The target is a P27 family phage terminase small subunit from Holdemania, or possibly one domain of that protein. The site considered here is largely helical and mixes exposed hydrophobic side chains with charged ones. The starting design, a 72-residue minibinder with a helix and four strands, lies across this surface and also reaches the target's C-terminal segment. All structures and changes in binding described here are computational predictions, and none has been checked by experiment.

Target sequence: MKKAGYKKKIIAACEQAGTYRPFFDEPINQLAEIMELRETAMKQFKKSGSKSVIVKATPSGPVPIKNPELSLIDNLTRTALSYWRDLGLTPSGLKKIDEKSMKQKKKSVLAEALNGF

Starting binder sequence: MKKKIFEYALKIKKELIKQGKFEIINAELWDLAGIMYNLQILFKLNGKDYLLDIVYDIEYDYAFHFIKERSN

Structure prediction before any mutation:
Amino acid sequence: MKKAGYKKKIIAACEQAGTYRPFFDEPINQLAEIMELRETAMKQFKKSGSKSVIVKATPSGPVPIKNPELSLIDNLTRTALSYWRDLGLTPSGLKKIDEKSMKQKKKSVLAEALNGF
Amino acid sequence: MKKKIFEYALKIKKELIKQGKFEIINAELWDLAGIMYNLQILFKLNGKDYLLDIVYDIEYDYAFHFIKERSN
Repeated sequence: MKKAGYKKKIIAACEQAGTYRPFFDEPINQLAEIMELRETAMKQFKKSGSKSVIVKATPSGPVPIKNPELSLIDNLTRTALSYWRDLGLTPSGLKKIDEKSMKQKKKSVLAEALNGF
Repeated sequence: MKKKIFEYALKIKKELIKQGKFEIINAELWDLAGIMYNLQILFKLNGKDYLLDIVYDIEYDYAFHFIKERSN
């Protein structure tokens, strides 16, 4: 998906959540760019066999290292989540808006299910 | 798929339980514009509060997670 496609989906999500404002256009553009860069790295990671560890040539011989594409994807994912949150589109962002009313029952149900396993 | 992010969460829970007294306090699942799922879990481990963020990429069928101590 190209940057324009991500931007379109992010705007639609903001509109559905009722959080869209014109001054979000720059953060939305940045998030879309981050998502495109992230996708490029994901494609390369999959093409190379989805290997979390690769061998790096060093002066001392070959050594195993974390795949640099996976490290890049990790960093871009963290950054993207920060933007998603600032746009009010994650649980943390929504908590800023309606913190007290959302804590009590829905959250307990999912937590209870996960604890039971 | 939603079940994949929960499977990933349970794998992480398995590892965290080995580290001490573990309890999930709260969990929420969000659909990020049909692109990714974000499962945010507030948990307590040995008396400290942590935030676990799991991100599952729908198209590429791959999950990422990040853990941060809340009181720091």

## Design 1: position 60

Tyr60Arg is predicted to diminish binding sharply relative to the starting design. In a binder loop, Tyr60 hydrogen-bonds to the target's Glu39 and rests against Met42, Lys43 and Lys46. With arginine, no reliable pose emerges, so the new contacts cannot be described. Arginine could in principle pair with Glu39, but it probably suffers from the loss of the aromatic ring and from its charge beside two lysines. The starting design remains the current lead.

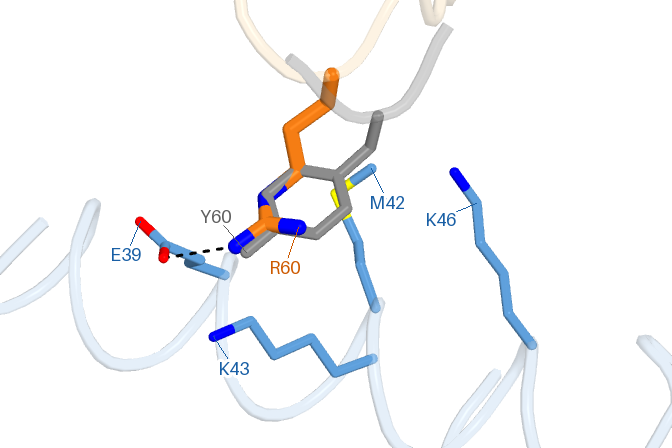
Tyr60Arg beside target Glu39, Met42, Lys43 and Lys46, with the old side chain in gray, the new one in orange and target residues in blue. Each close-up shows one of several predicted models, with close polar atoms joined by dashes; some don't hold up in repeat predictions, and the text doesn't count them.

## Design 2: position 26

Asn26Glu leaves predicted affinity essentially unchanged. Asn26, on the binder's first strand, only grazes the target's Lys95, Ser108 and Ala111, whereas glutamate forms salt bridges with Lys95 and Lys107. Exposed ion pairs often repay little more than the cost of shedding water and ordering flexible side chains, which may be the case here. The replacement is not kept.

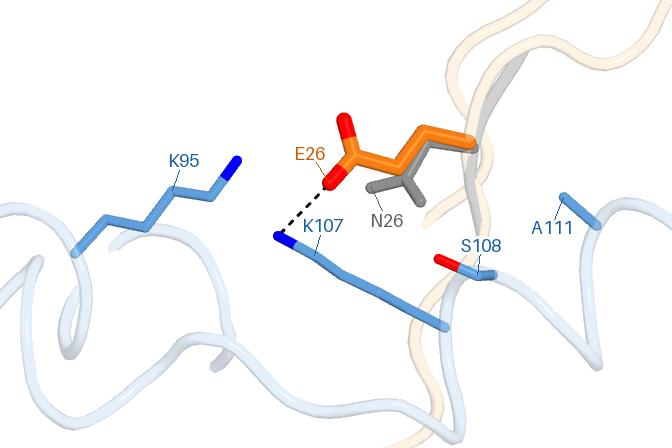
Asn26Glu with target Lys95, Lys107, Ser108 and Ala111.

## Design 3: positions 40 and 51

Gln40Glu+Leu51Phe is predicted to bind more tightly than the current lead. Gln40, on the binder's second strand, lies against the target's Pro91 and hydrogen-bonds to Ser92. Glutamate preserves these interactions and adds hydrogen bonds to Thr90 and the Ser92 backbone, although binder Ile41 loses touch with target Leu114. A carboxylate is well suited to accepting bonds from hydroxyl and backbone amide groups where a helix begins.

Neither residue at position 51, on the third strand, makes a lasting target contact. Glu40 is thus the likelier source of the gain, but the two replacements are not separated. Both are carried forward in the new lead.

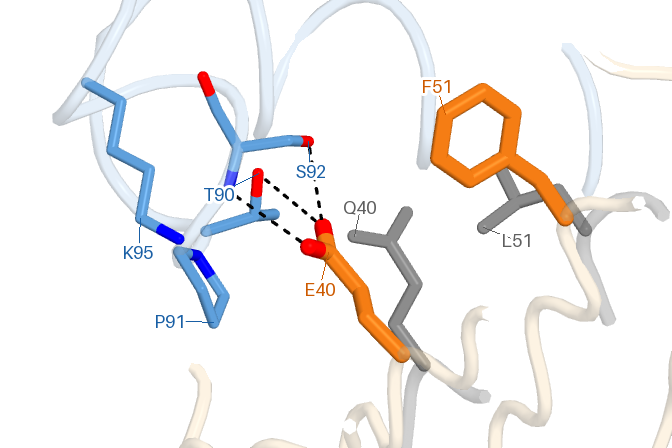
Gln40Glu+Leu51Phe, shown with target Thr90, Pro91, Ser92 and Lys95.

## Design 4: position 33

With Ala33Thr, predicted affinity decreases. Ala33 occupies a binder loop against the target's Lys9 and Trp84. Threonine retains both contacts and gains a backbone hydrogen bond to Lys9, but the nearby binder residue Ile35 parts from Trp84. The branched side chain may disturb a close fit around the tryptophan that is worth more than the added bond. Alanine is retained.

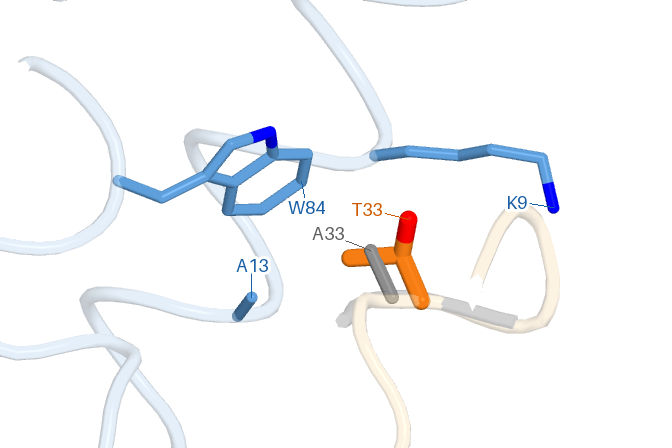
Ala33Thr next to target Lys9, Ala13 and Trp84.

## Design 5: positions 28 and 35

Glu28Leu+Ile35Thr is expected to be a weaker binder than the current lead. On the first strand, leucine maintains the contact of Glu28 with the target's Pro91 but cannot reproduce its salt bridge to Lys95. On the second, Ile35 touches target Tyr6, Lys9 and Trp84, while the smaller, more polar threonine reaches Tyr6 and Met35. Binder Met36 also loses Trp84, and binder Phe66 loses Leu81. Either the missing ion pair or the reduced hydrophobic burial could account for the decline, and neither replacement is adopted.

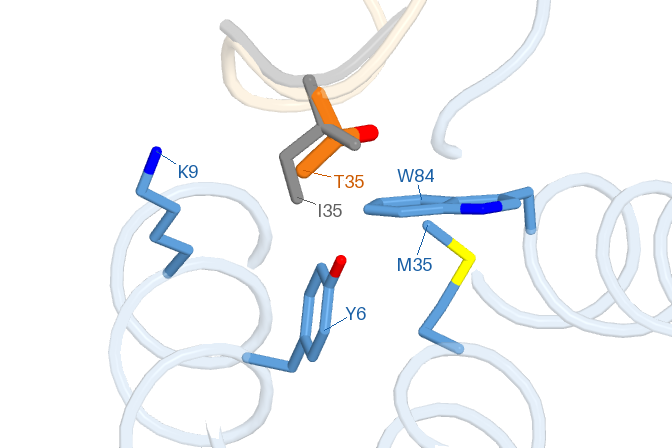
Ile35Thr among target Tyr6, Lys9, Met35 and Trp84.

## Design 6: positions 24 and 38

Ile24Asp+Asn38Lys is predicted to bind far more weakly. Ile24, on the first strand, meets Ala111, Leu114 and Asn115 in the target's C-terminal segment, with a backbone hydrogen bond to Asn115. Aspartate holds none of these. On the second strand, lysine replaces a lightly engaged asparagine and reaches target Leu81, but brings its positive charge close to Arg85.

The disturbance spreads to other binder residues: Glu28 leaves Pro91, Met36 leaves Trp84, and Glu40 loses its bond to Thr90. Both new charges appear poorly placed, although their separate costs are unknown. The current lead stands.

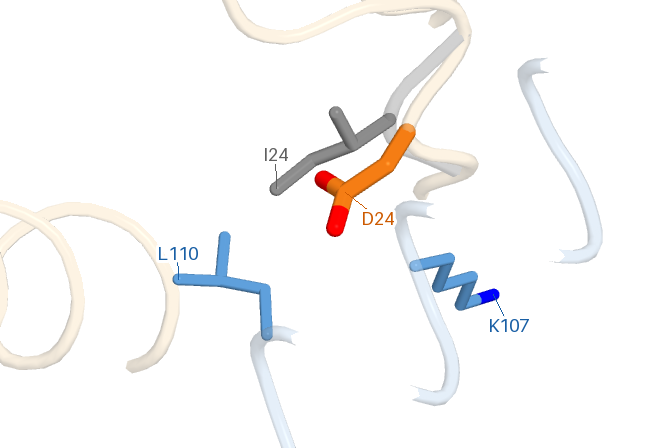
Ile24Asp near target Lys107 and Leu110, with the old binder superimposed on the new pose.

## Design 7: position 62

Tyr62Phe has no appreciable effect on predicted binding. Either ring, projecting from the binder's fourth strand, lies against the target's Phe45 and Leu70. This hydrophobic patch therefore seems to use the aromatic surface and to have little need of the hydroxyl. Tyrosine stays in the current lead.

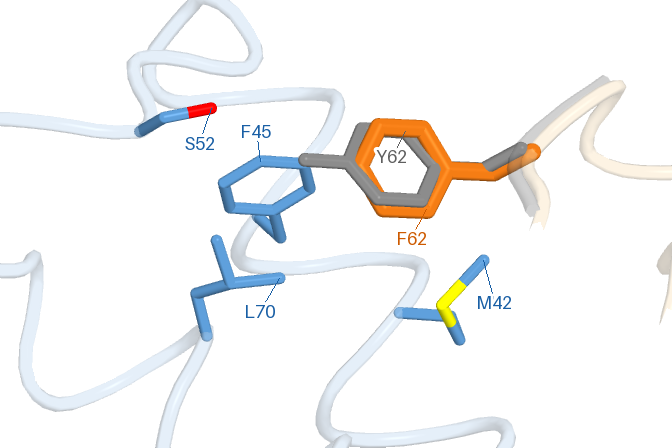
Tyr62Phe with target Met42, Phe45, Ser52 and Leu70.

## Design 8: position 55

Val55Phe causes a large decrease in predicted affinity. Val55, on the third strand, fits against the target's Thr77 and Leu81, and phenylalanine keeps only Leu81. Elsewhere, binder Asp53 loses Leu81, binder Met36 loses target Met35, and the bond from Glu40 to Thr90 disappears. These scattered losses suggest that the ring is too large for the space and props the strands away from the target. Valine is retained.

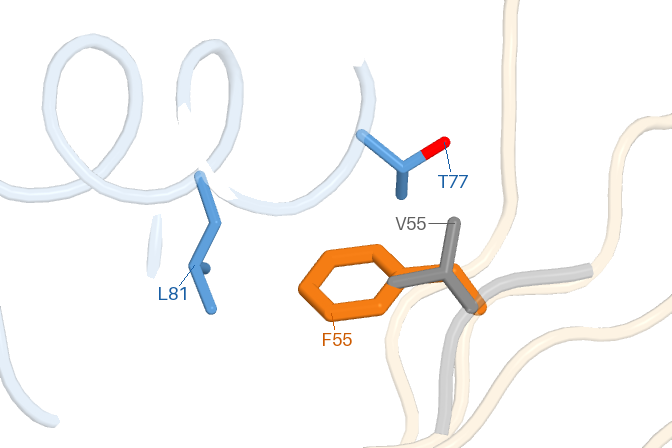
Val55Phe facing target Thr77 and Leu81.

## Design 9: positions 32 and 53

Leu32Phe+Asp53Trp is expected to be a much weaker binder. Phenylalanine on the first strand touches the target's Trp84, as leucine does. Tryptophan on the third keeps the contact of Asp53 with Leu81 and extends to Arg85, but removes a negative charge near that arginine. Binder Trp30 gains a hydrogen bond to the Leu89 backbone and loses Leu94, while binder Ala33 and Ile35 both separate from Trp84. Crowding is a plausible cause, though it cannot be assigned to either ring alone. The pair is discarded.

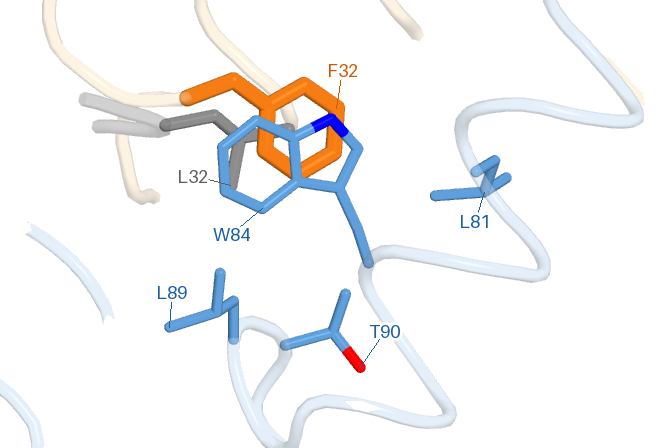
Leu32Phe beside target Leu81, Trp84, Leu89 and Thr90.

## Design 10: positions 24 and 28

Ile24Val+Glu28Lys is predicted to diminish binding. Valine reproduces the contacts of isoleucine with the target's Ala111, Leu114 and Asn115. Lysine, however, gives up both Pro91 and the salt bridge to Lys95, and merely brushes Leu110. Binder Glu40 also loses Pro91 and its hydrogen bonds to Thr90 and the Ser92 backbone, which new contacts from binder Asn38 and Ile41 apparently do not offset. The charge reversal is the more likely cause, although it is not tested alone. Neither replacement is carried forward.

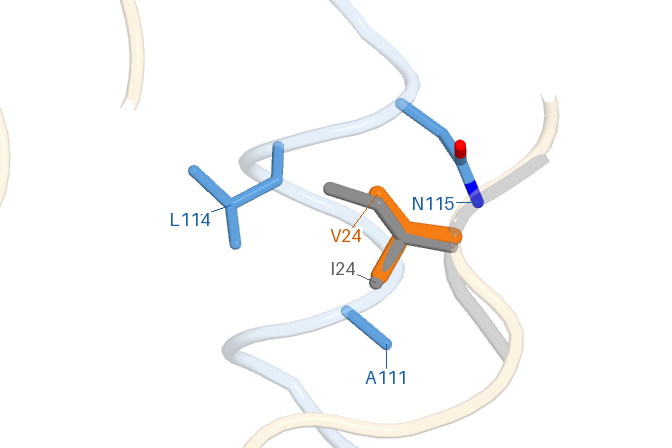
Ile24Val against target Ala111, Leu114 and Asn115.

## Design 11: position 30

Trp30Gly is predicted to boost binding. Trp30, on the first strand, covers the target's Leu89, Thr90, Pro91 and Leu94, whereas glycine makes only a glancing contact with Pro91. In its absence, binder Leu32 and Asn38 both come to rest against Thr90. The tryptophan may have acted as a spacer that prevented its neighbours from settling onto this target loop, so a side chain with many partners is not necessarily helpful. This design becomes the current lead.

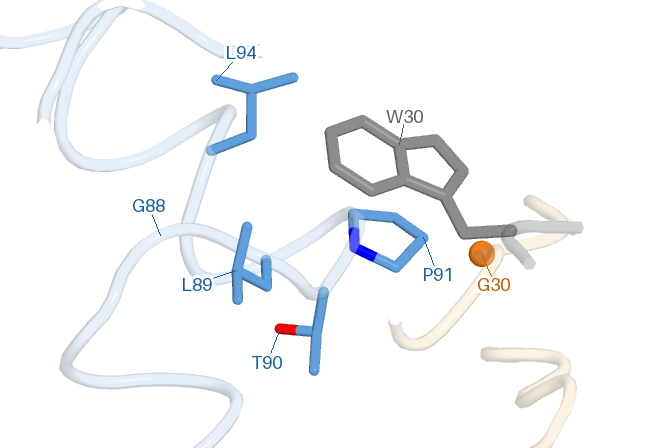
Trp30Gly with target Gly88, Leu89, Thr90, Pro91 and Leu94.

## Design 12: position 40

Predicted affinity decreases with Glu40Arg. Arginine abandons the hydrogen bonds that glutamate makes to the target's Thr90 and Ser92 and lies instead against the similarly charged Arg85. Binder Glu28 takes over the bonding to Ser92 but loses its salt bridge to Lys95, and binder Leu32 and Asn38 withdraw from Thr90. Together with the earlier glutamine, this suggests that position 40 needs a hydrogen-bond acceptor, preferably a charged one. Glutamate is retained.

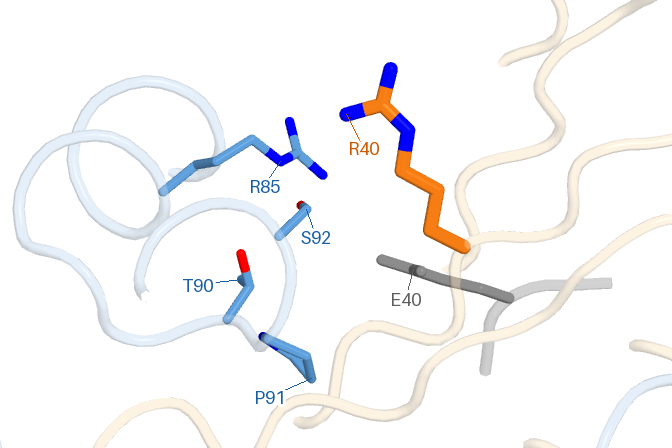
Glu40Arg near target Arg85, Thr90, Pro91 and Ser92.

## Design 13: positions 10 and 64

Leu10Phe+Phe64Glu is predicted to bind about as tightly as the current lead. Position 10, in the binder's helix, has no persistent target contact with either side chain. Phe64, on the fourth strand, lies against the target's Met42, Leu70, Ile73 and Asp74. Glutamate exchanges these contacts for a salt bridge to Arg38 and a hydrogen bond to Thr77, while binder Tyr62 picks up Met42. These gains may balance the lost ring and the repulsion from nearby Asp74. The current lead is unchanged.

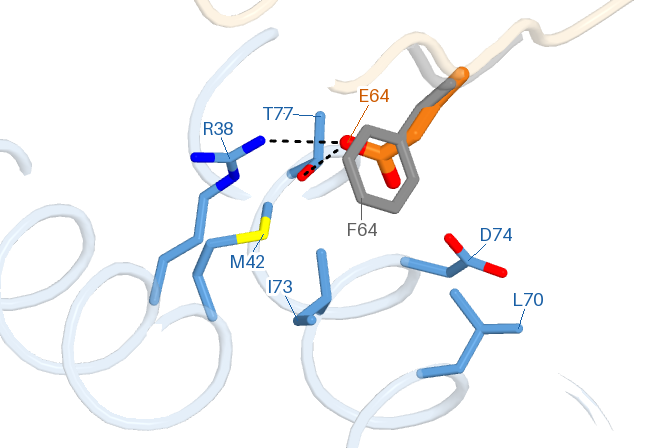
Phe64Glu among target Arg38, Met42, Leu70, Ile73, Asp74 and Thr77.

## Design 14: positions 9 and 10

Ala9Phe+Leu10Phe makes little difference to predicted affinity. Both positions lie in the binder's helix and remain clear of the target before and after replacement. The added hydrophobic surface evidently finds no partner across the interface, and the pair is not kept.

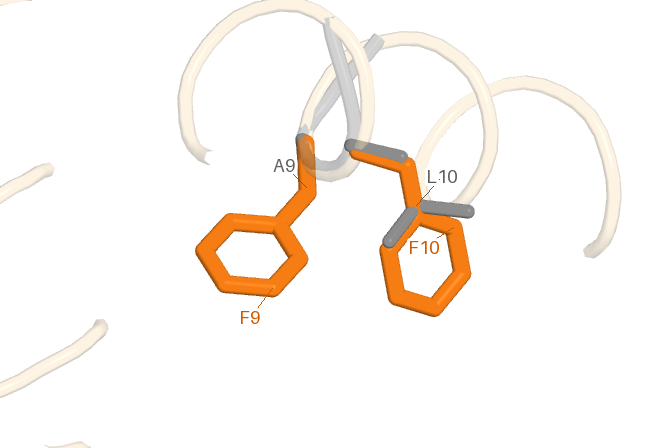
Ala9Phe+Leu10Phe, with no target residue near enough to be drawn.

## Design 15: positions 36 and 64

For Met36Glu+Phe64Glu, predicted affinity is again roughly unchanged. Binder Met36, on the second strand, touches the target's Met35 and Trp84, while its replacement forms a salt bridge to Arg38 and a hydrogen bond to Trp84. Glu64 now contacts only the like-charged Asp74. Among other shifts, binder Tyr62 loses Phe45 and binder Tyr60 loses a backbone hydrogen bond to Lys46, while Leu32 and Asn38 gain Leu89 and Leu81. Glu36 may compensate for the missing ring, but the contacts do not clearly explain the even result. Neither replacement is adopted.

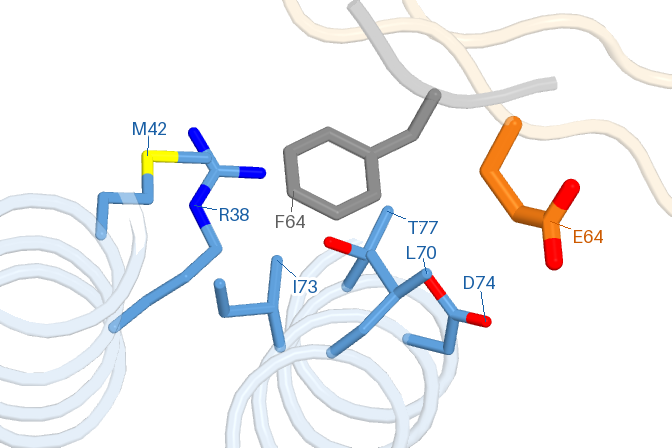
Phe64Glu in the Met36Glu background, with target Arg38, Met42, Leu70, Ile73, Asp74 and Thr77.

## Design 16: position 57

Asp57Tyr is predicted to bind much more weakly. Asp57, on the third strand, forms a salt bridge with the target's Arg38. Tyrosine lies against that arginine and hydrogen-bonds to target Tyr6, but cannot balance the positive charge. Binder Tyr60 also loses its backbone bond to Lys46, though the preceding design tolerates that loss. The missing ion pair, perhaps compounded by the added bulk, is the more likely explanation. Aspartate is retained.

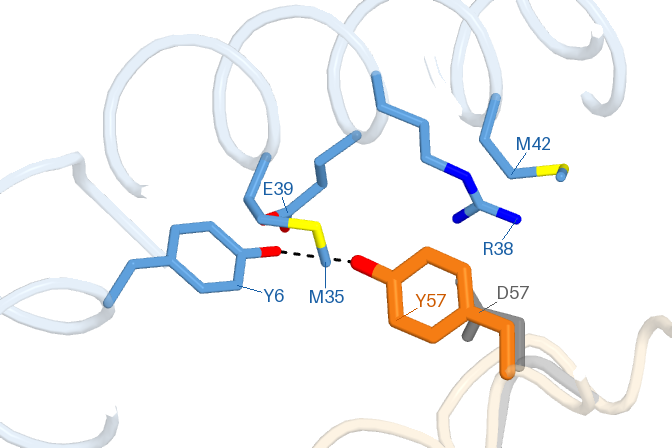
Asp57Tyr with target Tyr6, Met35, Arg38, Glu39 and Met42.

## The resulting binder and its interface

The best design overall is design 11, which carries Trp30Gly+Gln40Glu+Leu51Phe. It is predicted to bind far more tightly than the starting design, and its interface is modelled with confidence.

Final binder sequence: MKKKIFEYALKIKKELIKQGKFEIINAELGDLAGIMYNLEILFKLNGKDYFLDIVYDIEYDYAFHFIKERSN

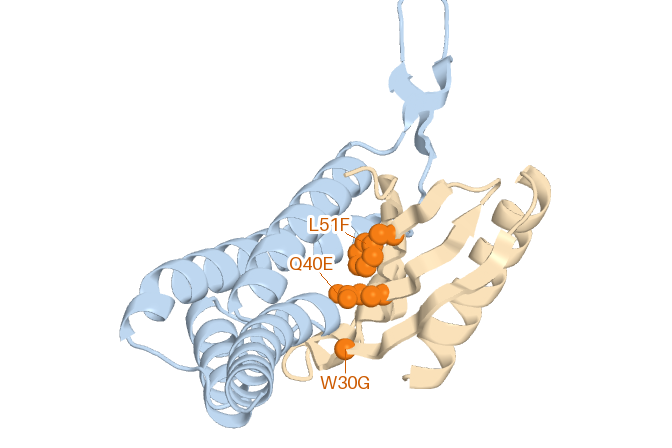
The whole final complex, with the target in pale blue, the binder in pale orange and the side chains that differ from the start as orange spheres.

The predictions favor a binder with acidic side chains placed against specific partners. Asp57 pairs with the target's Arg38, and Glu40 accepts hydrogen bonds from Thr90 and Ser92. Glu28 and Asp53 pair with Lys95 and Arg85, although these two are altered only alongside other replacements. An extra acid at peripheral position 26 adds nothing evident.

The favored nonpolar surface is close-fitting. Binder Leu32, Ala33, Ile35 and Met36 surround the target's Trp84, compact Val55 faces Thr77 and Leu81, and glycine at position 30 leaves room at the loop around Thr90. Aromatic residues suit the remaining helical surface, with Tyr60 against Glu39, Met42, Lys43 and Lys46, either tyrosine or phenylalanine at 62 against Phe45 and Leu70, and the untested Phe66 against Thr77, Arg78 and Leu81. Phe64 is more dispensable, since both designs with glutamate there match the lead.

The predictions argue against arginine at binder positions 40 and 60 and, less directly, lysine at 28 and 38. They also disfavor large rings at 30, 55 and 57, the combination of rings at 32 and 53, and replacements that loosen the fit around the target's Trp84.